# Mutations in an antibody Fv modelled against an AraC family regulator

The target was an AraC family transcriptional regulator from the FCB group, possibly a single domain of it: MSSLHELVETFRQDLPSPDPAWPPMVQETVAYLHHHLFDPDFSVATLRDTLRLHDHNVSSVFAACLGSGIRAYVNRRRVEAAQMLLRQTTASITEVALAVGYANVSTFTQAFRRATGLTPTTYRQAQKK

The starting binder was an antibody Fv with heavy and light variable domains: VH: QVQLQESGAELVRPGASVKLSCKASGYTFTDYDMNWVKQRPGQGLEWIGNIDPDDGYTNYNQKFKDKATLTVDKSSNTAYIQLSSPTSEDSAVYYCTRWDKEDRYWGQGTTLTVSA VL: DIQLTQSPALMSASPGEKVTMTCSASSSVSLFYWYQQKPRSSPKPWIYLASNLASGVPARFSGSGSGTSYSLTISSMEAEDAATYYCQQLSNSSVTFGGGTKLELK

The two are predicted to dock like this:
Amino acid sequence: MSSLHELVETFRQDLPSPDPAWPPMVQETVAYLHHHLFDPDFSVATLRDTLRLHDHNVSSVFAACLGSGIRAYVNRRRVEAAQMLLRQTTASITEVALAVGYANVSTFTQAFRRATGLTPTTYRQAQKK
Amino acid sequence: QVQLQESGAELVRPGASVKLSCKASGYTFTDYDMNWVKQRPGQGLEWIGNIDPDDGYTNYNQKFKDKATLTVDKSSNTAYIQLSSPTSEDSAVYYCTRWDKEDRYWGQGTTLTVSA
Amino acid sequence: DIQLTQSPALMSASPGEKVTMTCSASSSVSLFYWYQQKPRSSPKPWIYLASNLASGVPARFSGSGSGTSYSLTISSMEAEDAATYYCQQLSNSSVTFGGGTKLELK
């Protein structure tokens, strides 16, 4: 438990800093996302409320800078962290899902398969070679 | 391939509400905003607004805030624009368009004609 | 809102001529694009982020500029380049297009 927490915290801290050439709103959004990446109740609506981005074109400007929408970015980074946990630990699939911010295994497995083409179990097994 | 297939041309009488559609394929529909752009005959391009298909959040050009309503149906990967109380000023081609860093995908456009 | 002013509204060029058109913004912008449009067609992405050619755009095209001043250049005009060109900005508060520059073959 503390081992998973330490690993995901290190992952979060090692994420690239926002590109200073991006509009300030995008830099602030990426910084917020990196701090809240693993929060199970994360939502783009909460991001808009917290950063006071109502009436702002945040999702489109974000996509123009990063190549995808905000939710897609969060899911990609969560799956990357999950891949790291699957390689480096023997934690259960449920423990990995919770550690990277998914409320349940089913949602996690769907996101993981969409991003990697494999289930989490199959991915871990493939890494043992 | 990303494709945006818009509904066919519409001819309506003034005041008869109209709803145009844009069916998306080739990508995860909820990952990108859908933008709508108006072009009157022989005129330039005007941004109407956009919608985030994930939660339905909309941004409108103030000029169109009382004219256009943007919605989505996630189950059919379809975005909609509804125009209230159309007048001859609303006769135009309406484009749906999805934007990312390098790529700008445009539908073929839907011609709306509001007859007198 | 940020206004984009394209100049000239209409121009002609002979094959082989260098063509330059401009787009001025009422305040500084950072996400800037160009489109080519021919009659009865949707706008085609042409230049993204001020200076990068979209896929399939001939190398004779280039884009430059920053802040409030942007340009599109054709190093040597070809007949197929006759079209209307639109500039566009994307910001947190708005999306704005220029009024267009119609380029005709002389």
């Amino acid at each position: 438990m503390s081992s998973l927490h330490e690993l995901v915290e290190t992952f979060r801290q090692d994420l690239p800093s926002p590109d200073p050439a991006w509009p300030p709103m995008v830099q602030e959004t990426v910084a917020y996302l990196h701090h809240h990446l693993f929060d199970p109740d994360f939502s783009v609506a909460t991001l808009r409320d917290t950063l006071r981005l109502h009436d702002h074109n945040v999702s489109s400007v974000f996509a123009a800078c990063l190549g995808s929408g905000i939710r897609a970015y969060v899911n990609r980074r969560r799956v990357e962290a999950a891949q790291m946990l699957l390689r480096q630990t023997t934690a259960s699939i449920t423990e990995v899902a919770l550690a990277v911010g998914y409320a349940n295994v089913s949602t996690f497995t769907q996101a993981f398969r969409r991003a990697t083409g494999l289930t989490p179990t199959t991915y871990r097994q493939a890494q043992k070679k | 391939q990303v494709q945006l297939q818009e509904s066919g041309a519409e001819l309506v009488r003034p005041g008869a509400s109209v709803k145009l559609s844009c069916k998306a394929s080739g990508y995860t529909f909820t990952d990108y905003d859908m933008n709508w752009v108006k072009q009157r005959p022989g005129q330039g391009l005007e941004w109407i607004g956009n919608i985030d298909p994930d939660d339905g959040y909309t941004n409108y050009n103030q000029k169109f805030k009382d004219k256009a309503t943007l919605t989505v149906d996630k189950s059919s990967n379809t975005a909609y624009i509804q125009l209230s109380s159309p007048t001859s000023e609303d006769s135009a081609v309406y484009y749906c368009t999805r934007w990312d860093k390098e790529d700008r995908y445009w539908g073929q456009g839907t011609t709306l004609t509001v007859s007198a | 809102d940020i206004q984009l002013t394209q100049s000239p509204a209409l121009m002609s060029a002979s094959p082989g001529e260098k063509v330059t058109m401009t787009c001025s913004a009422s305040s500084s912008v950072s996400l800037f694009y160009w489109y080519q449009q021919k009659p009865r067609s949707s706008p085609k992405p042409w230049i993204y982020l001020a200076s990068n050619l979209a896929s399939g755009v001939p190398a004779r095209f280039s884009g430059s500029g920053s802040g409030t001043s942007y340009s599109l250049t054709i190093s040597s005009m070809e007949a197929e380049d006759a079209a209307t060109y639109y500039c566009q900005q994307l910001s947190n508060s708005s999306v704005t297009f220029g009024g267009g520059t119609k380029l005709e073959l002389k």

The site spanned helical target residues, including Arg48, Ser59 to Val61 and Ala63 to Cys65, and loops around Asp55 to Asn57 and Gly67 to Gly69. The heavy CDRs and light CDR-L1 and CDR-L3 faced it. Numbering is sequential along each chain, not by an antibody convention.

Every structure and effect on binding described here was computed, not measured. Each variant was made from, and compared with, the best design so far, termed the baseline.

## Heavy Asp54Thr + light Ser91Lys

Heavy Asp54 in CDR-H2 grazed target Arg71, while light Ser91 in CDR-L3 hydrogen-bonded through its backbone to target Asn57. With both replaced, predicted binding worsened sharply. The complex could not be modelled reliably, so no contacts explained the loss, and neither mutation could be singled out.

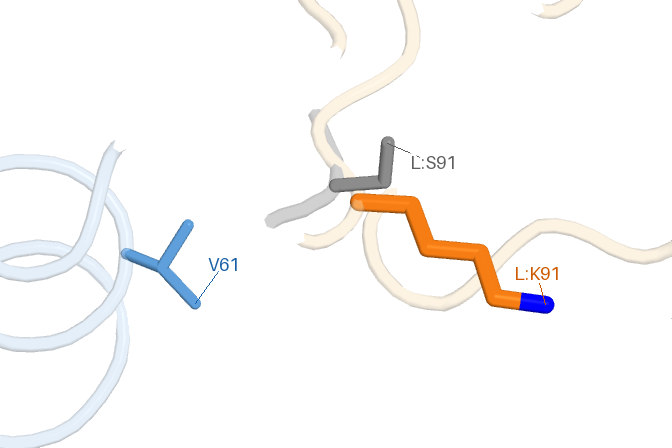
Light Ser91Lys beside target Val61, with the old side chain in gray, the new in orange and target residues in blue. In every panel, a dashed line is a polar contact in that particular model; some don't hold up in repeat predictions, and the text doesn't count them.

## Heavy Asp54Gly

Applied alone, removal of the heavy Asp54 side chain at the fringe of target Arg71 was predicted to be beneficial, and the variant became the baseline. Glycine itself made little contact, but heavy Asp52 and Asp55 gained salt bridges to Arg71, while heavy Asp33 and light Leu31 lost some packing. Glycine's small size and backbone freedom may have let the neighbouring carboxylates reach the arginine.

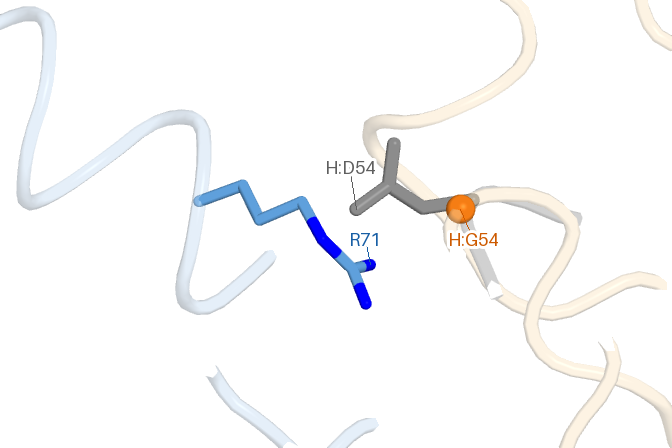
Heavy Asp54Gly beside target Arg71.

## Heavy Asp31Glu + heavy Tyr32Pro + light Asn92Tyr

In CDR-H1, heavy Asp31 bonded backbone to backbone with target Gly69 and rested against Ala72, and heavy Tyr32 engaged target Gly67 and Ser68. Light Asn92 lay against target Met25 and shared a backbone hydrogen bond with Asn57.

Incorporating these mutations scarcely altered predicted affinity, and the baseline stood. Glu31 formed a salt bridge with target Arg71, and Tyr92 added packing with target His56 and Val61, but Pro32 lost the tyrosine's contacts. Gains and losses may have cancelled.

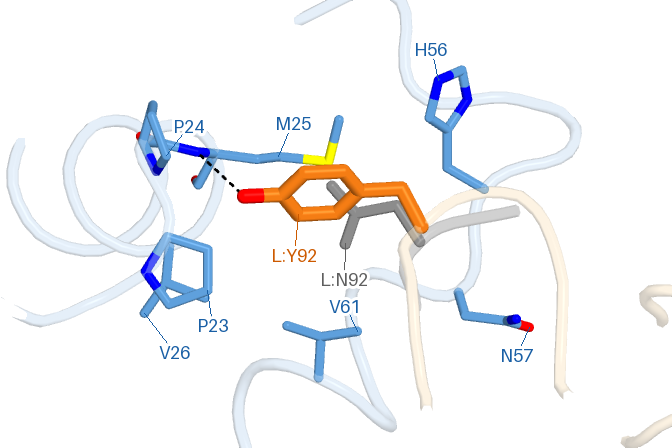
Light Asn92Tyr with target Met25, His56, Asn57 and Val61.

## Heavy Asp31Asn + heavy Gly54Ser

Heavy Asp31 contacted target Gly69 and Ala72, and heavy Gly54 lay at the edge of target Arg71. Relative to the baseline, the variant's predicted affinity was greatly lowered. Asn31 kept the aspartate's contacts, whereas Ser54 settled against Arg71, whose salt bridges to heavy Asp52 and Asp55 disappeared. This suggested interference by the serine, although the lost charge at position 31 could also have contributed.

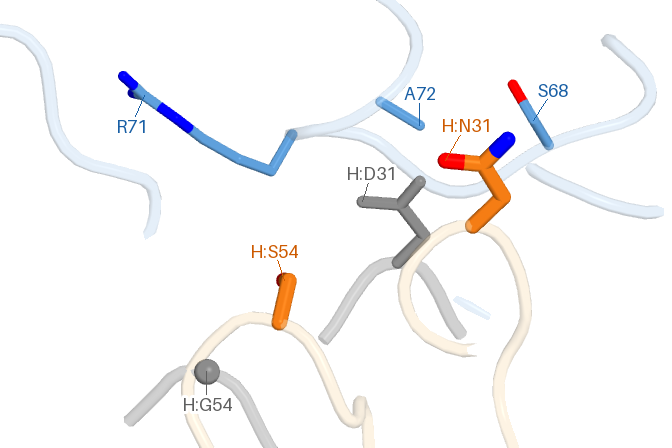
Heavy Asp31Asn + Gly54Ser with target Ser68, Arg71 and Ala72.

## Heavy Asp55Gly

Heavy Asp55 formed salt bridges with target Arg48 and Arg71. Under its mutation to glycine, computed affinity moved downward. Gly55 made no lasting contact, heavy Asp52 lost its bridge to Arg71, and heavy Tyr32 lost its bond to target Gly67. New contacts elsewhere apparently could not replace a carboxylate serving both arginines.

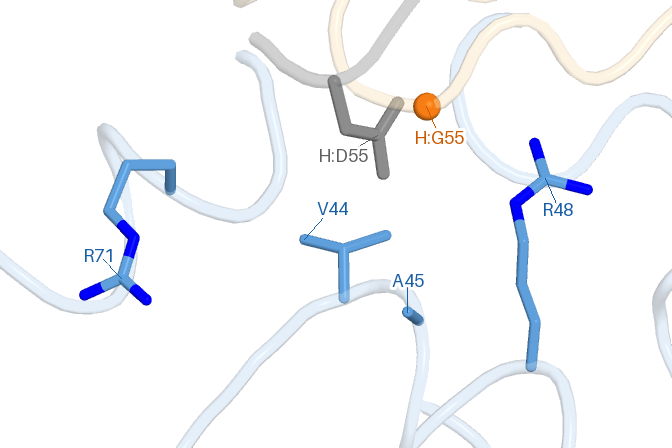
Heavy Asp55Gly with target Arg48 and Arg71.

## Heavy Asn35Gln + light Ser93Arg

Heavy Asn35 only brushed target Ser60, as light Ser93 did target Asp55 and Asn57. With both lengthened, predicted binding improved, and the pair entered the baseline. Gln35 hydrogen-bonded to Ser60, and Arg93 lay against target His56 and bonded to it. Greater reach plausibly helped, but this comparison could not apportion the credit.

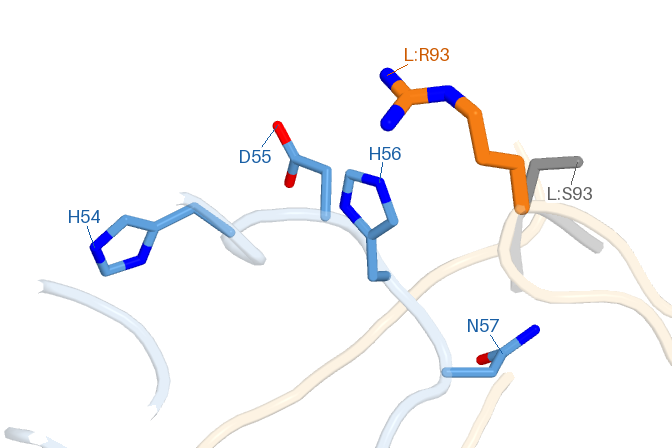
Light Ser93Arg with target His54 to Asn57.

## Light Ser91Asp

Light Ser91 bonded to target Asn57 through its backbone. Substituting aspartate was predicted to be about neutral, and it was not retained. The bond persisted, as might be expected of a contact that does not use the side chain.

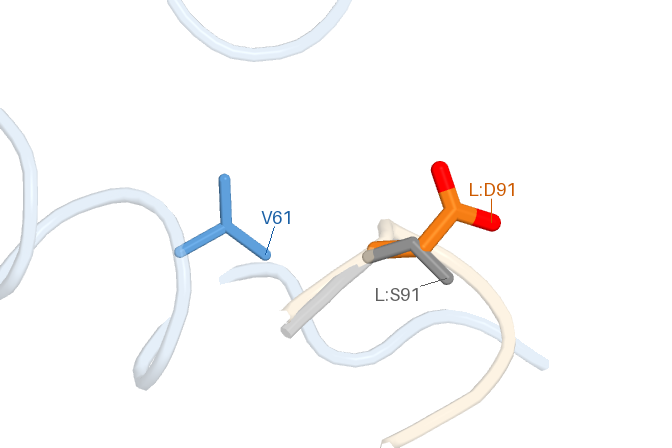
Light Ser91Asp beside target Val61.

## Heavy Asp52Glu + heavy Asp100Glu

Heavy Asp52 bridged target Arg48 and Arg71, while heavy Asp100 in CDR-H3 skimmed target Ala63, Ala64 and Gly67. Incorporating glutamate at both positions reduced predicted affinity.

Glu100 remained marginal. Glu52 kept Arg48 but exchanged Arg71 for target Ser59, and light Ser91 lost its bond to target Asn57. The longer side chain at position 52 may have misplaced an otherwise suitable charge, though it was not tested alone.

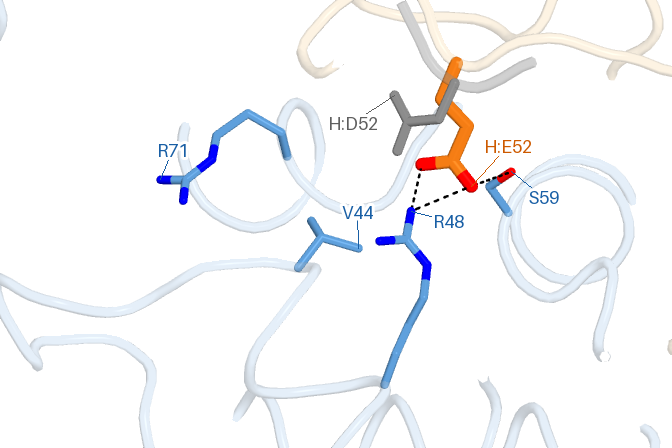
Heavy Asp52Glu with target Arg48, Ser59 and Arg71.

## Heavy Asp33Asn + heavy Gly54Asp

Heavy Asp33 rested on target Ser59 and hydrogen-bonded to the side chain and backbone of Ser60; heavy Gly54 bordered target Arg71. Against the baseline, modelled affinity was much lower.

Asn33 kept only the bond to the Ser60 side chain, and light Ser91 released target Asn57. Asp54 formed a salt bridge with Arg71, yet aspartate had already fared worse than glycine there. Both mutations may therefore have contributed.

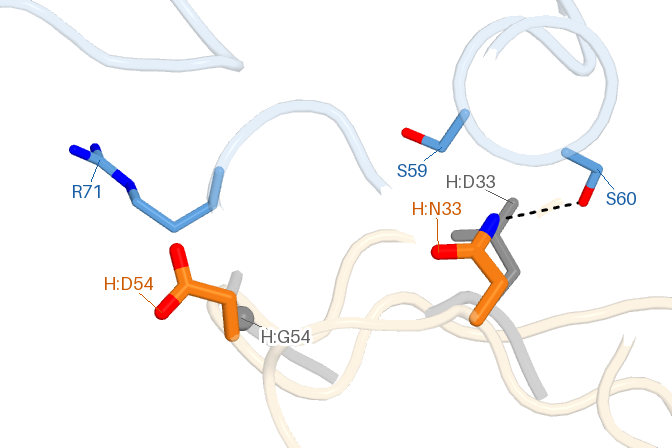
Heavy Asp33Asn + Gly54Asp with target Ser59, Ser60 and Arg71.

## Heavy Asp31Tyr

Heavy Asp31 touched target Ala72 and bonded to the Gly69 backbone. Under mutation to tyrosine, computed affinity hardly moved, leaving the baseline unchanged. Tyr31 preserved these contacts, lay against target Arg71 and hydrogen-bonded to target Asn75. The additions brought no evident benefit, suggesting that the backbone mattered more than the side chain here.

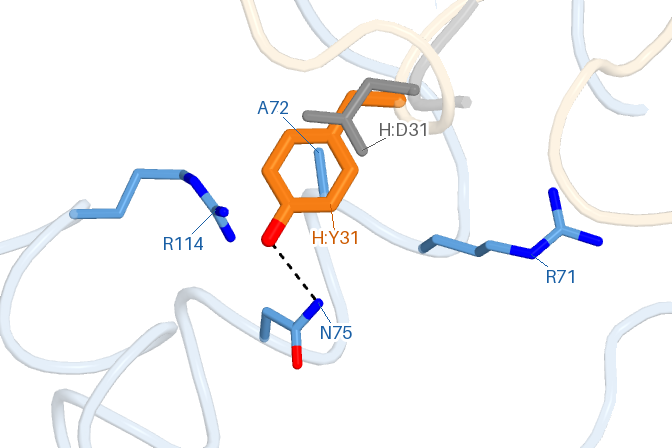
Heavy Asp31Tyr with target Arg71, Ala72 and Asn75.

## Light Arg93Ser

Light Arg93 contacted and hydrogen-bonded to target His56. On reversion to serine, predicted binding held, and the baseline kept arginine. Ser93 made no persistent contact, although light Asn92 gained a bond to His56. Because this variant still carried heavy Gln35, the earlier improvement probably came mainly from the glutamine.

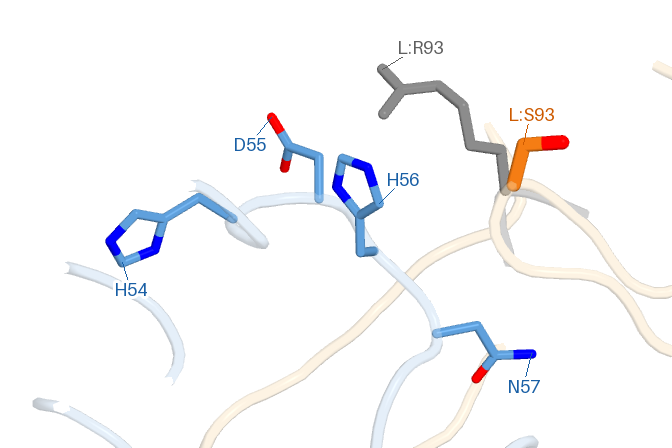
Light Arg93Ser with target His54 to Asn57.

## Heavy Asp52Gln + light Leu90Phe

Heavy Asp52 paired with target Arg48 and Arg71, and light Leu90 sat against target Ser60 and Val61. Together, the mutations were predicted to be severely detrimental.

Gln52 offered hydrogen bonds to Arg48 and target Ser59 in place of salt bridges. Phe90 traded Val61 for target Ala64, while light Leu31 lost Val61 and light Ser91 lost target Asn57. Lost charge and excess bulk were both plausible causes.

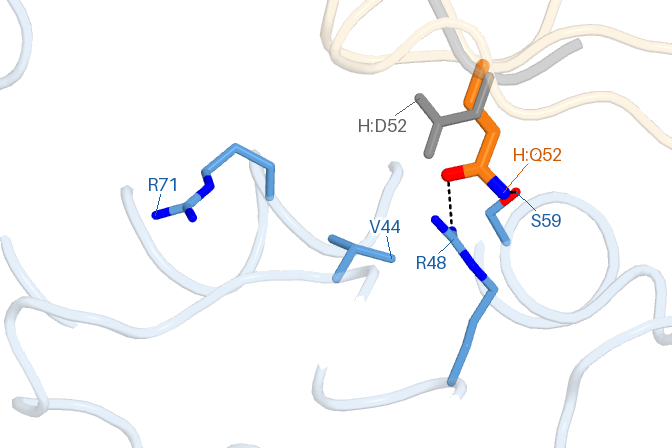
Heavy Asp52Gln with target Arg48, Ser59 and Arg71.

## Heavy Gln35Phe

Heavy Gln35 hydrogen-bonded to target Ser60. Incorporating phenylalanine greatly reduced predicted affinity. The ring lay against Ser60 without bonding to it, and heavy Asp33 lost its bond to that residue's backbone, while heavy Asn50 also let go of it. A bulky nonpolar group seemingly disrupted the polar network around the serine.

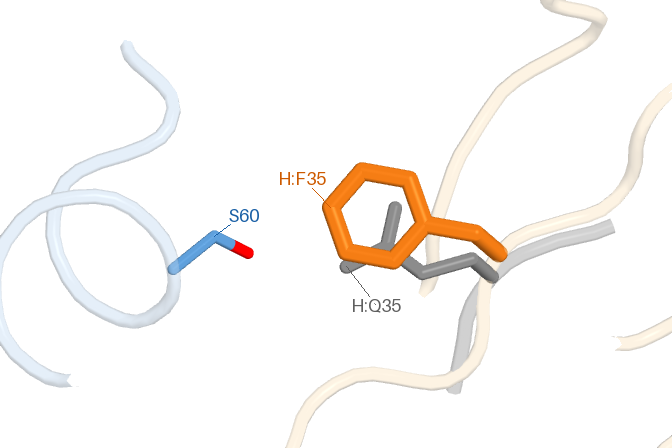
Heavy Gln35Phe beside target Ser60.

## Heavy Tyr57His + heavy Asp103Asn + heavy Arg104Gln

Heavy Tyr57 in CDR-H2 lay against target Arg48 and hydrogen-bonded to target His54 and the backbone of target Asp55. Heavy Asp103 and Arg104 in CDR-H3 had no sustained target contact.

Predicted affinity was raised, and all three mutations joined the baseline. His57 stayed against Arg48, nestled against His54 and bonded to its backbone, while Asn103 and Gln104 remained out of contact. The smaller ring may have fitted better, but an indirect effect of CDR-H3 could not be excluded.

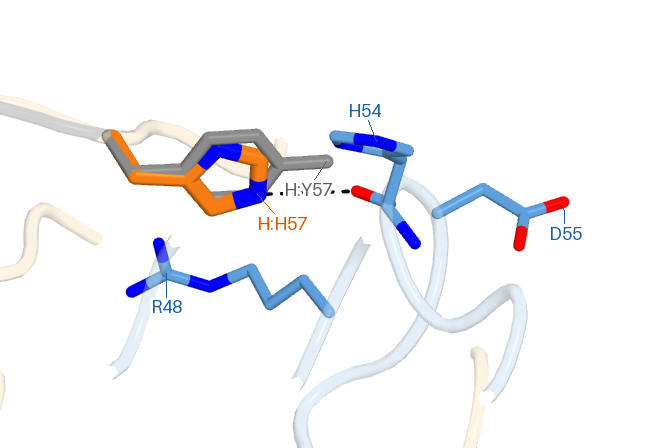
Heavy Tyr57His with target Arg48, His54 and Asp55.

## Heavy Asn59Ala

Heavy Asn59 hydrogen-bonded to the backbone of target His56. Under truncation to alanine, computed affinity moved downward, and the mutation was discarded. Ala59 rested against target Asn57, but this packing apparently could not replace the amide's bond.

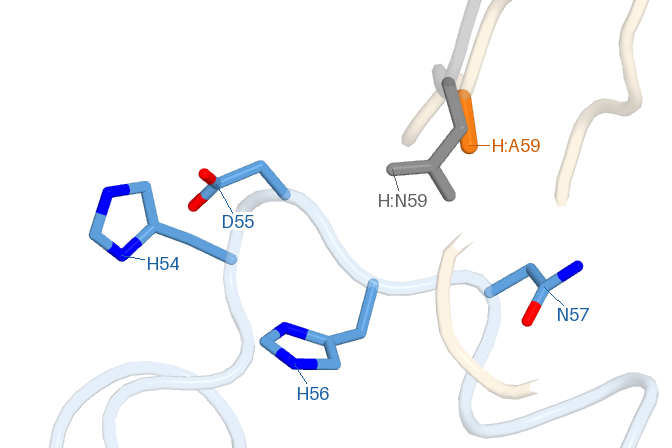
Heavy Asn59Ala with target His54 to Asn57.

## The final design

The best design combined heavy Asn35Gln + Asp54Gly + Tyr57His + Asp103Asn + Arg104Gln with light Ser93Arg: VH: QVQLQESGAELVRPGASVKLSCKASGYTFTDYDMQWVKQRPGQGLEWIGNIDPGDGHTNYNQKFKDKATLTVDKSSNTAYIQLSSPTSEDSAVYYCTRWDKENQYWGQGTTLTVSA VL: DIQLTQSPALMSASPGEKVTMTCSASSSVSLFYWYQQKPRSSPKPWIYLASNLASGVPARFSGSGSGTSYSLTISSMEAEDAATYYCQQLSNRSVTFGGGTKLELK

It was predicted to bind far better than the starting Fv, with a confidently modelled interface in which light Arg93 formed a salt bridge with target Asp55.

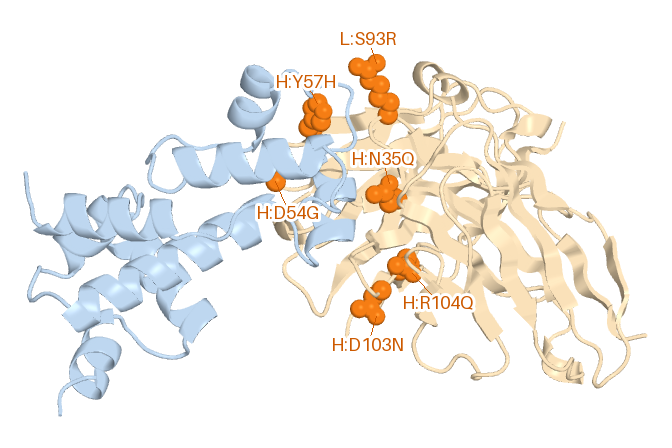
The final complex, with the target in pale blue, the binder in pale orange and side chains differing from the start as orange spheres.

## What the target asks of a binder

The predictions favoured short acidic side chains at heavy 52 and 55 facing target Arg48 and Arg71, with glycine at heavy 54. Around target Ser60, they favoured the polar network of heavy Asp33, Gln35 and Asn50. Along the target's His54 to Asn57 loop, they favoured an amide at heavy 59 and possibly histidine at heavy 57.

Light Leu31 and Leu90 supplied aliphatic packing against target Val61. Heavy 31 and 101 and light 91 and 92 supplied backbone hydrogen bonds, and tyrosine at heavy 31 or aspartate at light 91 was tolerated.

The predictions argued against an aromatic ring at heavy 35, against stripping the side chain from heavy 55 or 59, and against aspartate at heavy 54. On the weaker evidence of combined mutations, they also discouraged other side chains at heavy 54, lengthening or neutralising heavy Asp52, neutralising heavy Asp33, and placing phenylalanine at light 90 or lysine at light 91.